Redesigning a nanobody against a Gemmata phage tail assembly chaperone

The target is a phage tail assembly chaperone from Gemmata, or possibly one domain of it.

Target sequence: MTKEDLIAALKKKPITVTVGDVEVFVKPLTVAEKEKFAAWRKDNPGPIGVVGRLLAASLCDESGALLFAGPEEVADLDGALAEQVWDRVIEISGMGADPKKASSPSGQA

Starting nanobody: QVQLQESGGGLVQAGGSLRLSCAASGSSGAIFWMGWYRQAPGKQREFVAISDDEIKNYAGSVKGRFTISRDNAKNTVYLQMNSLEPEDTAVYYCNVFVSMREYWGQGTQVTVSA

Here is the predicted structure of the unmutated complex.
């Protein structure tokens, strides 16, 4: 396996999420984006800013280029529409879920 | 609708330890964070500890004494509280974030006597 093959395997293409009549694209957070979030999160443990930051790092065009410069631009999104993509954003980045649990919906059942 | 079941509170002498648990059920989405807040009589609810995915954060007043952990297979968060002080006396609330919504437990009383 070449270095290029390994890098390609570690990068996922954006997935499409349908929101009403439109399609949005969601990509996983890169290593750098996860580290930036973790650093910010250390100083900001409450709920404010979490959703905006993760959406801004994930919402992209079909090529994977980010749609928003930062969480402030995402803050203007309709909350109900943002809710429709949130679970996919968390899932594609492997946040809040155990990879072994992803092969079984309940993990316990 | 997410249901939260807290346990492990009680009365303990200063310097003692307690372990709180909070089990979440009824979630239709992935649980992003699980954590603990507390509220002493006459005071505002305050942050204690939170566990996102792999990230753990603590209030300065509890660092080094409290440890948060999660068992994602059971959707359960724990708070190991060591070296308890009378100032830790409060109702401790479980806090969970699922599908862009916050959920709160009913609280469990922790009382630390001198």
């Amino acid at each position: 396996m070449t270095k290029e093959d390994l890098i390609a395997a570690l990068k996922k293409k954006p997935i499409t999420v349908t929101v009403g009549d439109v399609e949005v694209f969601v990509k996983p957070l890169t290593v750098a984006e996860k580290e930036k979030f973790a650093a910010w999160r250390k100083d900001n443990p409450g709920p404010i800013g979490v959703v905006g930051r993760l959406l801004a790092a994930s919402l992209c065009d079909e090529s994977g280029a980010l749609l928003f410069a930062g969480p402030e631009e995402v803050a203007d999104l309709d909350g109900a529409l943002a809710e429709q993509v949130w679970d996919r954003v968390i899932e594609i980045s492997g946040m809040g879920a155990d990879p072994k649990k992803a092969s079984s919906p309940s993990g316990q059942a | 609708q997410v249901q939260l079941q807290e346990s492990g509170g009680g009365l303990v002498q200063a310097g003692g330890s307690l372990r709180l648990s909070c089990a979440a059920s009824g979630s239709s989405g992935a649980i992003f964070w699980m954590g603990w807040y507390r509220q002493a009589p006459g005071k505002q609810r305050e942050f204690v500890a939170i566990s996102d995915d792999e990230i753990k954060n603590y209030a300065g007043s509890v660092k080094g004494r409290f440890t948060i952990s999660r068992d994602n297979a059971k959707n359960t968060v724990y708070l190991q509280m060591n070296s308890l002080e009378p100032e830790d006396t409060a109702v401790y609330y479980c806090n969970v974030f699922v599908s862009m919504r916050e959920y709160w437990g009913q609280g469990t009383q922790v009382t630390v006597s001198a």

The site spans target helices bearing Phe37, Arg41, Val50, Trp86 and Asp87, and loops around Pro45 and Met95. Numbering is sequential along each chain, not an antibody scheme. All structures and binding outcomes here were computed, not measured. Each step changed the best design so far, called the reference, and was compared with it. Changed residues always belong to the nanobody.

Step 1. Changing Asn57 to Asp in CDR2 and Met100 to Gln in CDR3 was predicted to hurt greatly. Asn57 had hydrogen-bonded to the backbone of target Arg41, and Met100 had lain against target Val51, Ala82, Glu83 and Trp86. No reliable pose emerged, and either a lost hydrogen-bond donor or a polar group on that largely hydrophobic patch could be responsible.

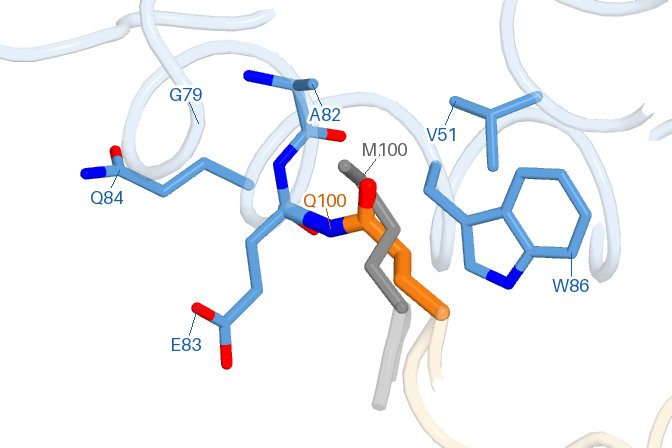
Met100 to Gln, with the old side chain gray, the new one orange, and target residues including Val51, Ala82, Glu83 and Trp86 blue. Dashes in these pictures mark polar contacts in a single prediction; the discussion ignores those that don't recur across predictions.

Step 2. Gly29 to Asp, in CDR1, scored below the reference. The glycine had grazed target Asp87, so charge repulsion or reduced loop flexibility may have contributed, although the variant could not be placed with confidence.

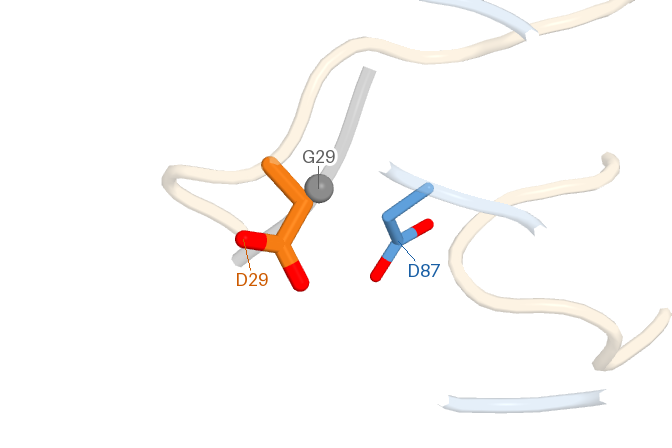
Gly29 to Asp, beside target Asp87.

Step 3. Asp52 to Glu and Asp53 to Val, both in CDR2, together outperformed in silico and became the reference. The longer Glu52 kept the salt bridge to target Arg41, while Val53 touched target Gly96 as well as Met95. Nanobody Glu54 gained a salt bridge to target Lys34, and nanobody Ser99 lost its hydrogen bond to target Asp87.

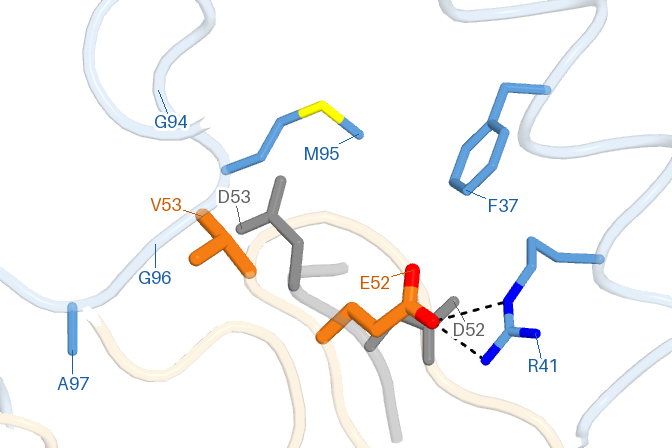
Asp52 to Glu and Asp53 to Val, near target Arg41, Met95 and Gly96.

Step 4. For Ser28 to Pro with Gly29 to Trp, in CDR1, the predicted effect was negative. Pro28 lost the serine's faint contact with target Pro99. Trp29 leaned on target Asp87 and the Ser99 hydrogen bond returned, so added contact was not enough. Either change might have constrained the loop.

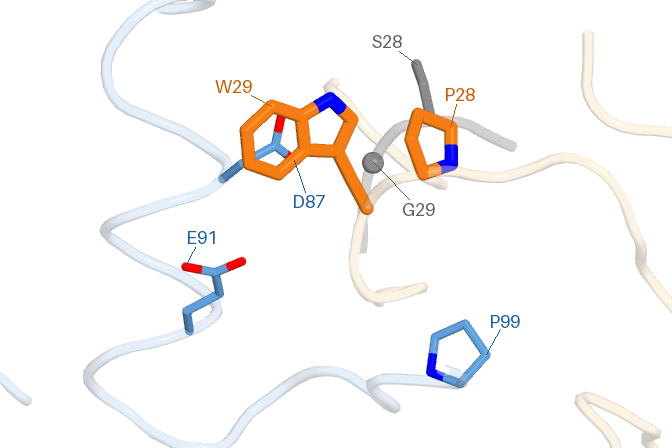
Ser28 to Pro and Gly29 to Trp, near target Asp87, Glu91 and Pro99.

Step 5. Glu52 to Leu in CDR2, with Ser99 to Val in CDR3, was predicted to bind far worse. The model found no dependable pose. Leucine cannot form a salt bridge with target Arg41, and valine cannot offer a hydroxyl to target Asp87, but the two effects were not separated.

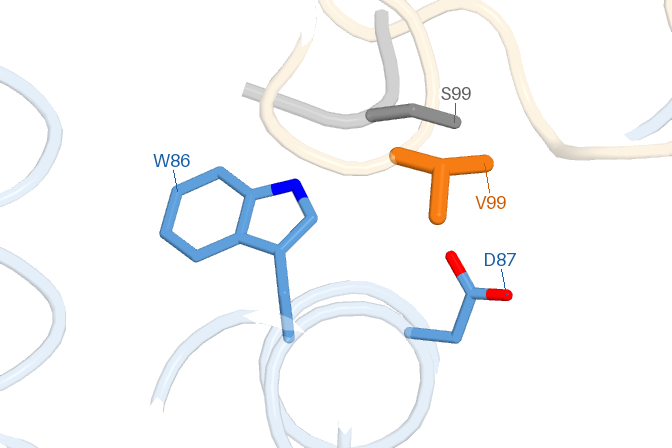
Ser99 to Val, beside target Trp86 and Asp87.

Step 6. Ala30 to Ile in CDR1 and Ile55 to Ala in CDR2 scored above the reference, and both were carried forward. Ala30 had touched target Ile90 and Gly96. The larger isoleucine also reached Asp87, Ala97 and Asp98, and its backbone hydrogen-bonded to Asp87. Ala55 gave up contacts with target Phe37, Ala38 and Arg41, and nanobody Asn57 lost its hydrogen bond. Better filling around position 30 may have outweighed these losses, though neither change was tested alone.

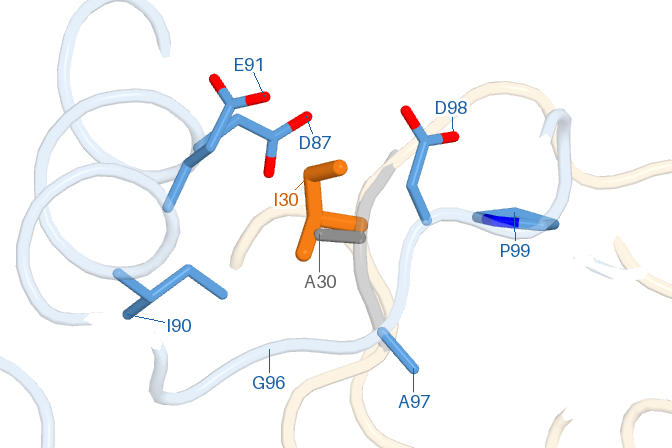
Ala30 to Ile, among target Asp87, Ile90, Gly96, Ala97 and Asp98.

Step 7. Asn57 to Gly, in CDR2, underperformed in silico. The asparagine had only skimmed target Arg41, Lys42 and Pro45, and glycine kept just the last. Nanobody Glu54 also stopped packing against target Lys34, perhaps because glycine loosened CDR2.

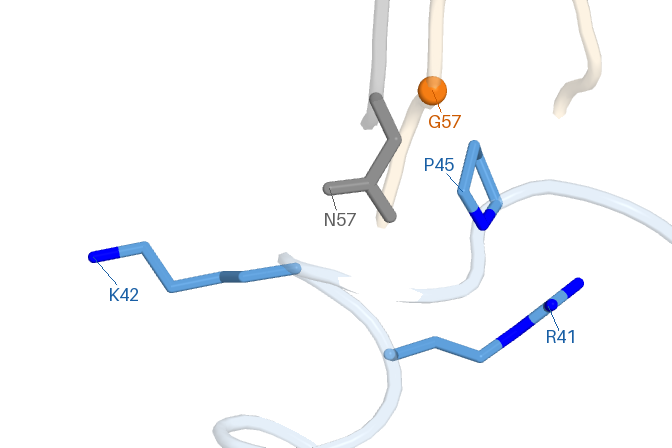
Asn57 to Gly, near target Arg41, Lys42 and Pro45.

Step 8. Phe32 to Leu, in CDR1, scored level with the reference and was not adopted. The ring had sat among target Phe37, Val50, Leu54, Trp86, Ile90 and Met95, whereas leucine reached only the last three. New contacts elsewhere, including nanobody Ile30 with target Glu91 and nanobody Asn72 with target Ala97, may have compensated.

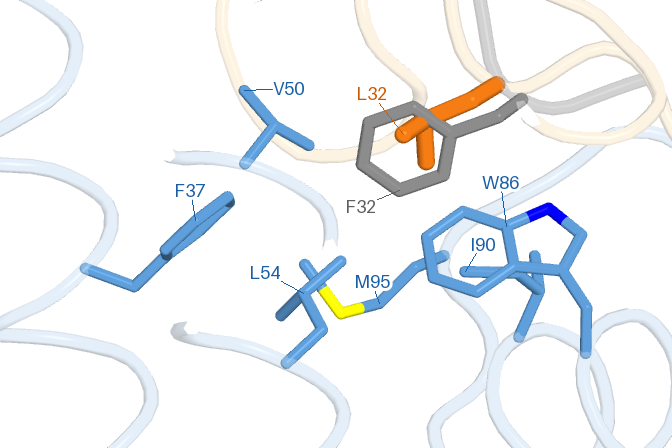
Phe32 to Leu, among target Phe37, Val50, Leu54, Trp86, Ile90 and Met95.

Step 9. The predicted effect of Phe32 to Val was neutral, and phenylalanine stayed. Valine touched only target Ile90, while the same new contacts appeared elsewhere. The contacts do not fully explain this tolerance, but a well-packed residue was evidently not indispensable in the model.

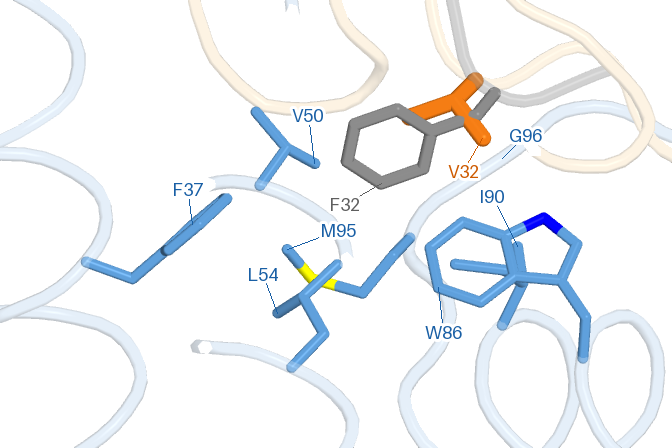
Phe32 to Val, near target Phe37, Trp86, Ile90 and Met95.

Step 10. Gly29 to Ser in CDR1, paired with Glu102 to Asp in CDR3, was expected to hurt. Ser29 remained at the fringe of the interface, and the shorter Asp102 no longer reached target Pro47. Nanobody Ile30 also lost its packing and hydrogen bond with target Asp87, suggesting that CDR1 had shifted.

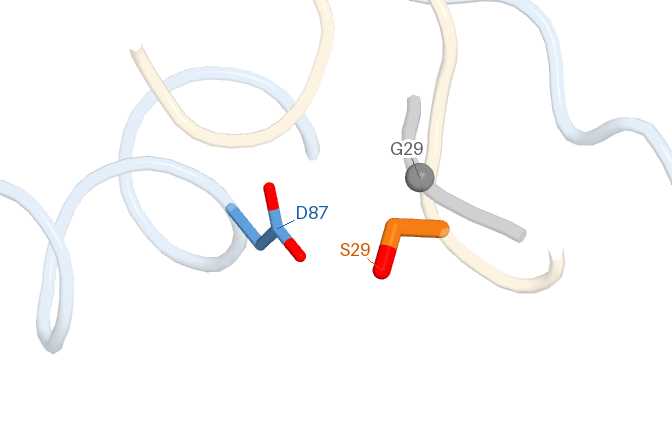
Gly29 to Ser, beside target Asp87.

Step 11. Glu52 to Arg, in CDR2, scored far below the reference. A salt bridge with target Arg41 gave way to two positive charges close together, and nanobody Glu54 lost its packing on target Lys34. This single change supported the inference that position 52 needs an acidic side chain.

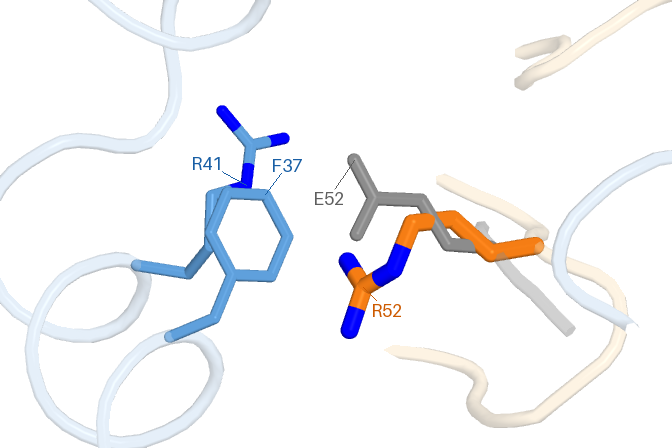
Glu52 to Arg, beside target Phe37 and Arg41.

Step 12. Phe97 to Ile, in CDR3, had a strongly negative predicted effect. The ring had rested on target Val51 and Trp86, and the variant had no trustworthy pose. Since isoleucine is also hydrophobic, the ring's reach or flat shape probably mattered.

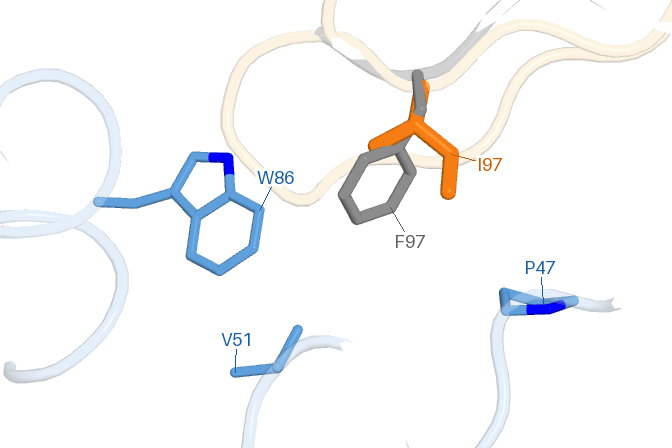
Phe97 to Ile, near target Pro47, Val51 and Trp86.

Step 13. Phe32 to Ile in CDR1, with Ile50 to Tyr in CDR2, was predicted to bind much worse. Its placement was uncertain. Ile50 had made only glancing contact with target Arg41 and Pro45. Because position 32 had tolerated leucine and valine, crowding by Tyr50 was the likelier cause, but this was not isolated.

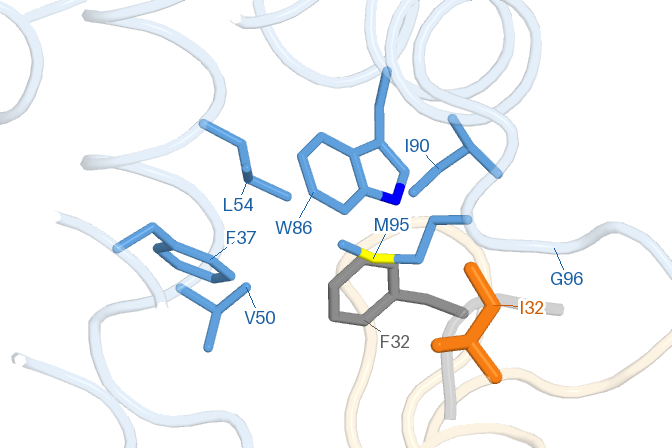
Phe32 to Ile, among target Phe37, Val50, Trp86, Ile90 and Met95.

Step 14. Ile30 to Leu, in CDR1, was predicted to bind better and became the reference. Leucine kept the backbone hydrogen bond to target Asp87 and most of the packing, trading target Ala97 for Glu91. Nanobody Ser27 and framework Asn75 newly engaged target Pro99, while the Ser99 hydrogen bond, regained in step 6, disappeared. Branching farther from the backbone may have let the loop settle better.

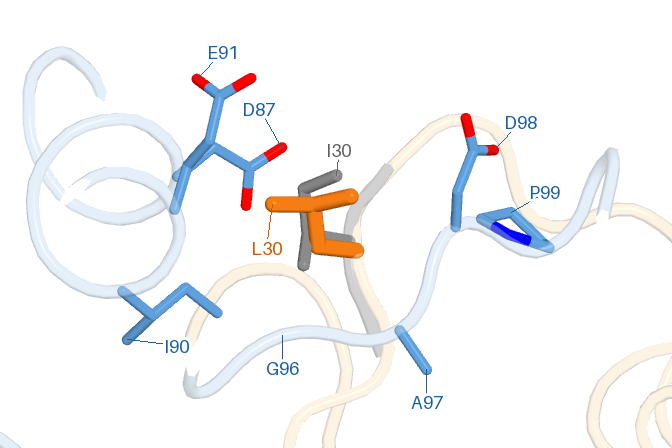
Ile30 to Leu, among target Asp87, Ile90, Glu91, Gly96 and Asp98.

Step 15. Gly29 to Met and Trp33 to Met, both in CDR1, underperformed in silico. The broad tryptophan ring had covered target Arg41, Pro47 and Val50, whereas Met33 merely brushed Arg41. Met29 added only weak contacts, and nanobody Ser27 and Asn75 lost their hold on target Pro99. Either change could have been costly.

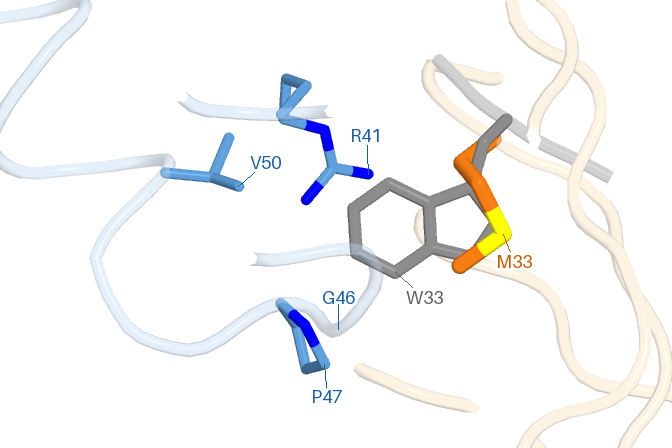
Trp33 to Met, near target Arg41, Pro47 and Val50.

Step 16. Returning Val53 to Asp, in CDR2, made no clear predicted difference, so valine remained. Asp53 kept contact with target Met95, lost Gly96, and formed a salt bridge with target Lys34 as nanobody Glu54 lost its own. One bridge apparently replaced the other. This hinted that Glu52 had mattered more in step 3, although the design had changed since.

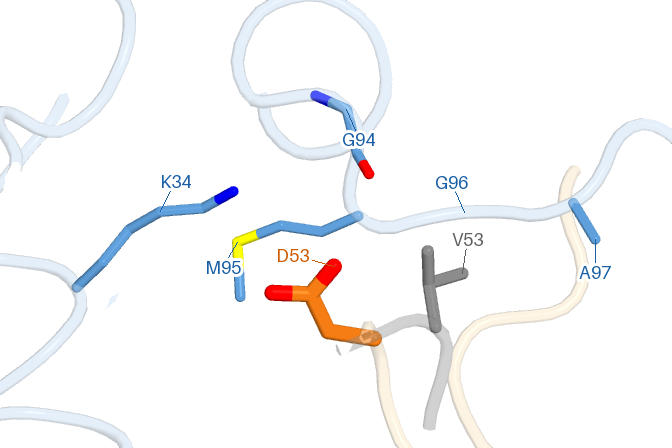
Val53 to Asp, near target Lys34, Met95 and Gly96.

Step 17. Phe32 to Tyr in CDR1 and Ser99 to Tyr in CDR3 together scored far below the reference. No convincing pose was obtained. Tyr32 might have forced a hydroxyl into the hydrophobic pocket, or Tyr99 might have crowded target Trp86, which the serine had only grazed.

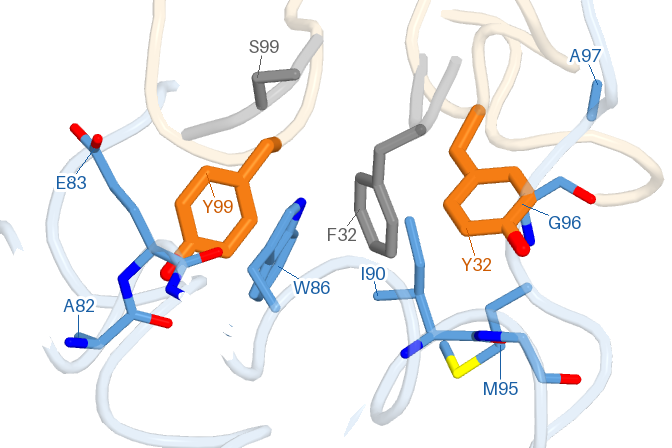
Phe32 to Tyr and Ser99 to Tyr, laid onto the earlier design's pose, near target Glu83, Trp86, Ile90 and Met95.

The best design was that of step 14, carrying Ala30 to Leu, Asp52 to Glu, Asp53 to Val and Ile55 to Ala. It was predicted to bind far better than the start, with a confidently modelled interface.

Final nanobody: QVQLQESGGGLVQAGGSLRLSCAASGSSGLIFWMGWYRQAPGKQREFVAISEVEAKNYAGSVKGRFTISRDNAKNTVYLQMNSLEPEDTAVYYCNVFVSMREYWGQGTQVTVSA

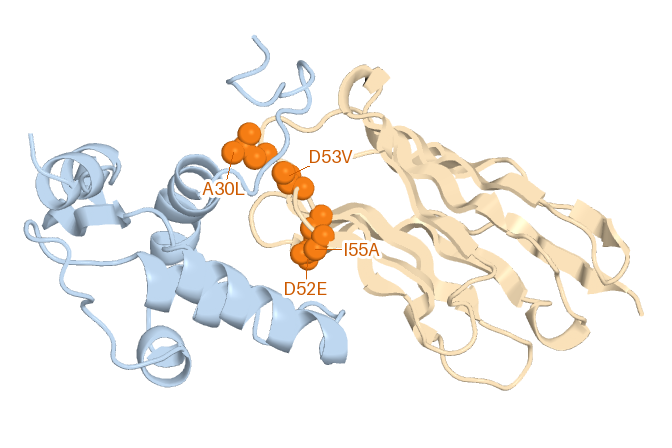
The final complex, with the target pale blue, the nanobody pale orange, and side chains that differ from the start as orange spheres.

Against this target, the predictions favored an acidic nanobody residue at 52 facing target Arg41, a phenylalanine at 97 on target Val51 and Trp86, and a leucine at 30 between target Ile90 and the Gly96 loop. Position 32 accepted Phe, Leu or Val, position 53 accepted Val or Asp, and an acid at 53 or 54 could pair with target Lys34. The predictions also favored keeping nanobody Gly29 and Asn57 and, on evidence from paired changes only, Trp33 and Met100 over the target's hydrophobic patches. They argued against a positive charge at 52, a smaller branched residue at 97 and, less certainly, added bulk at 50 or 99.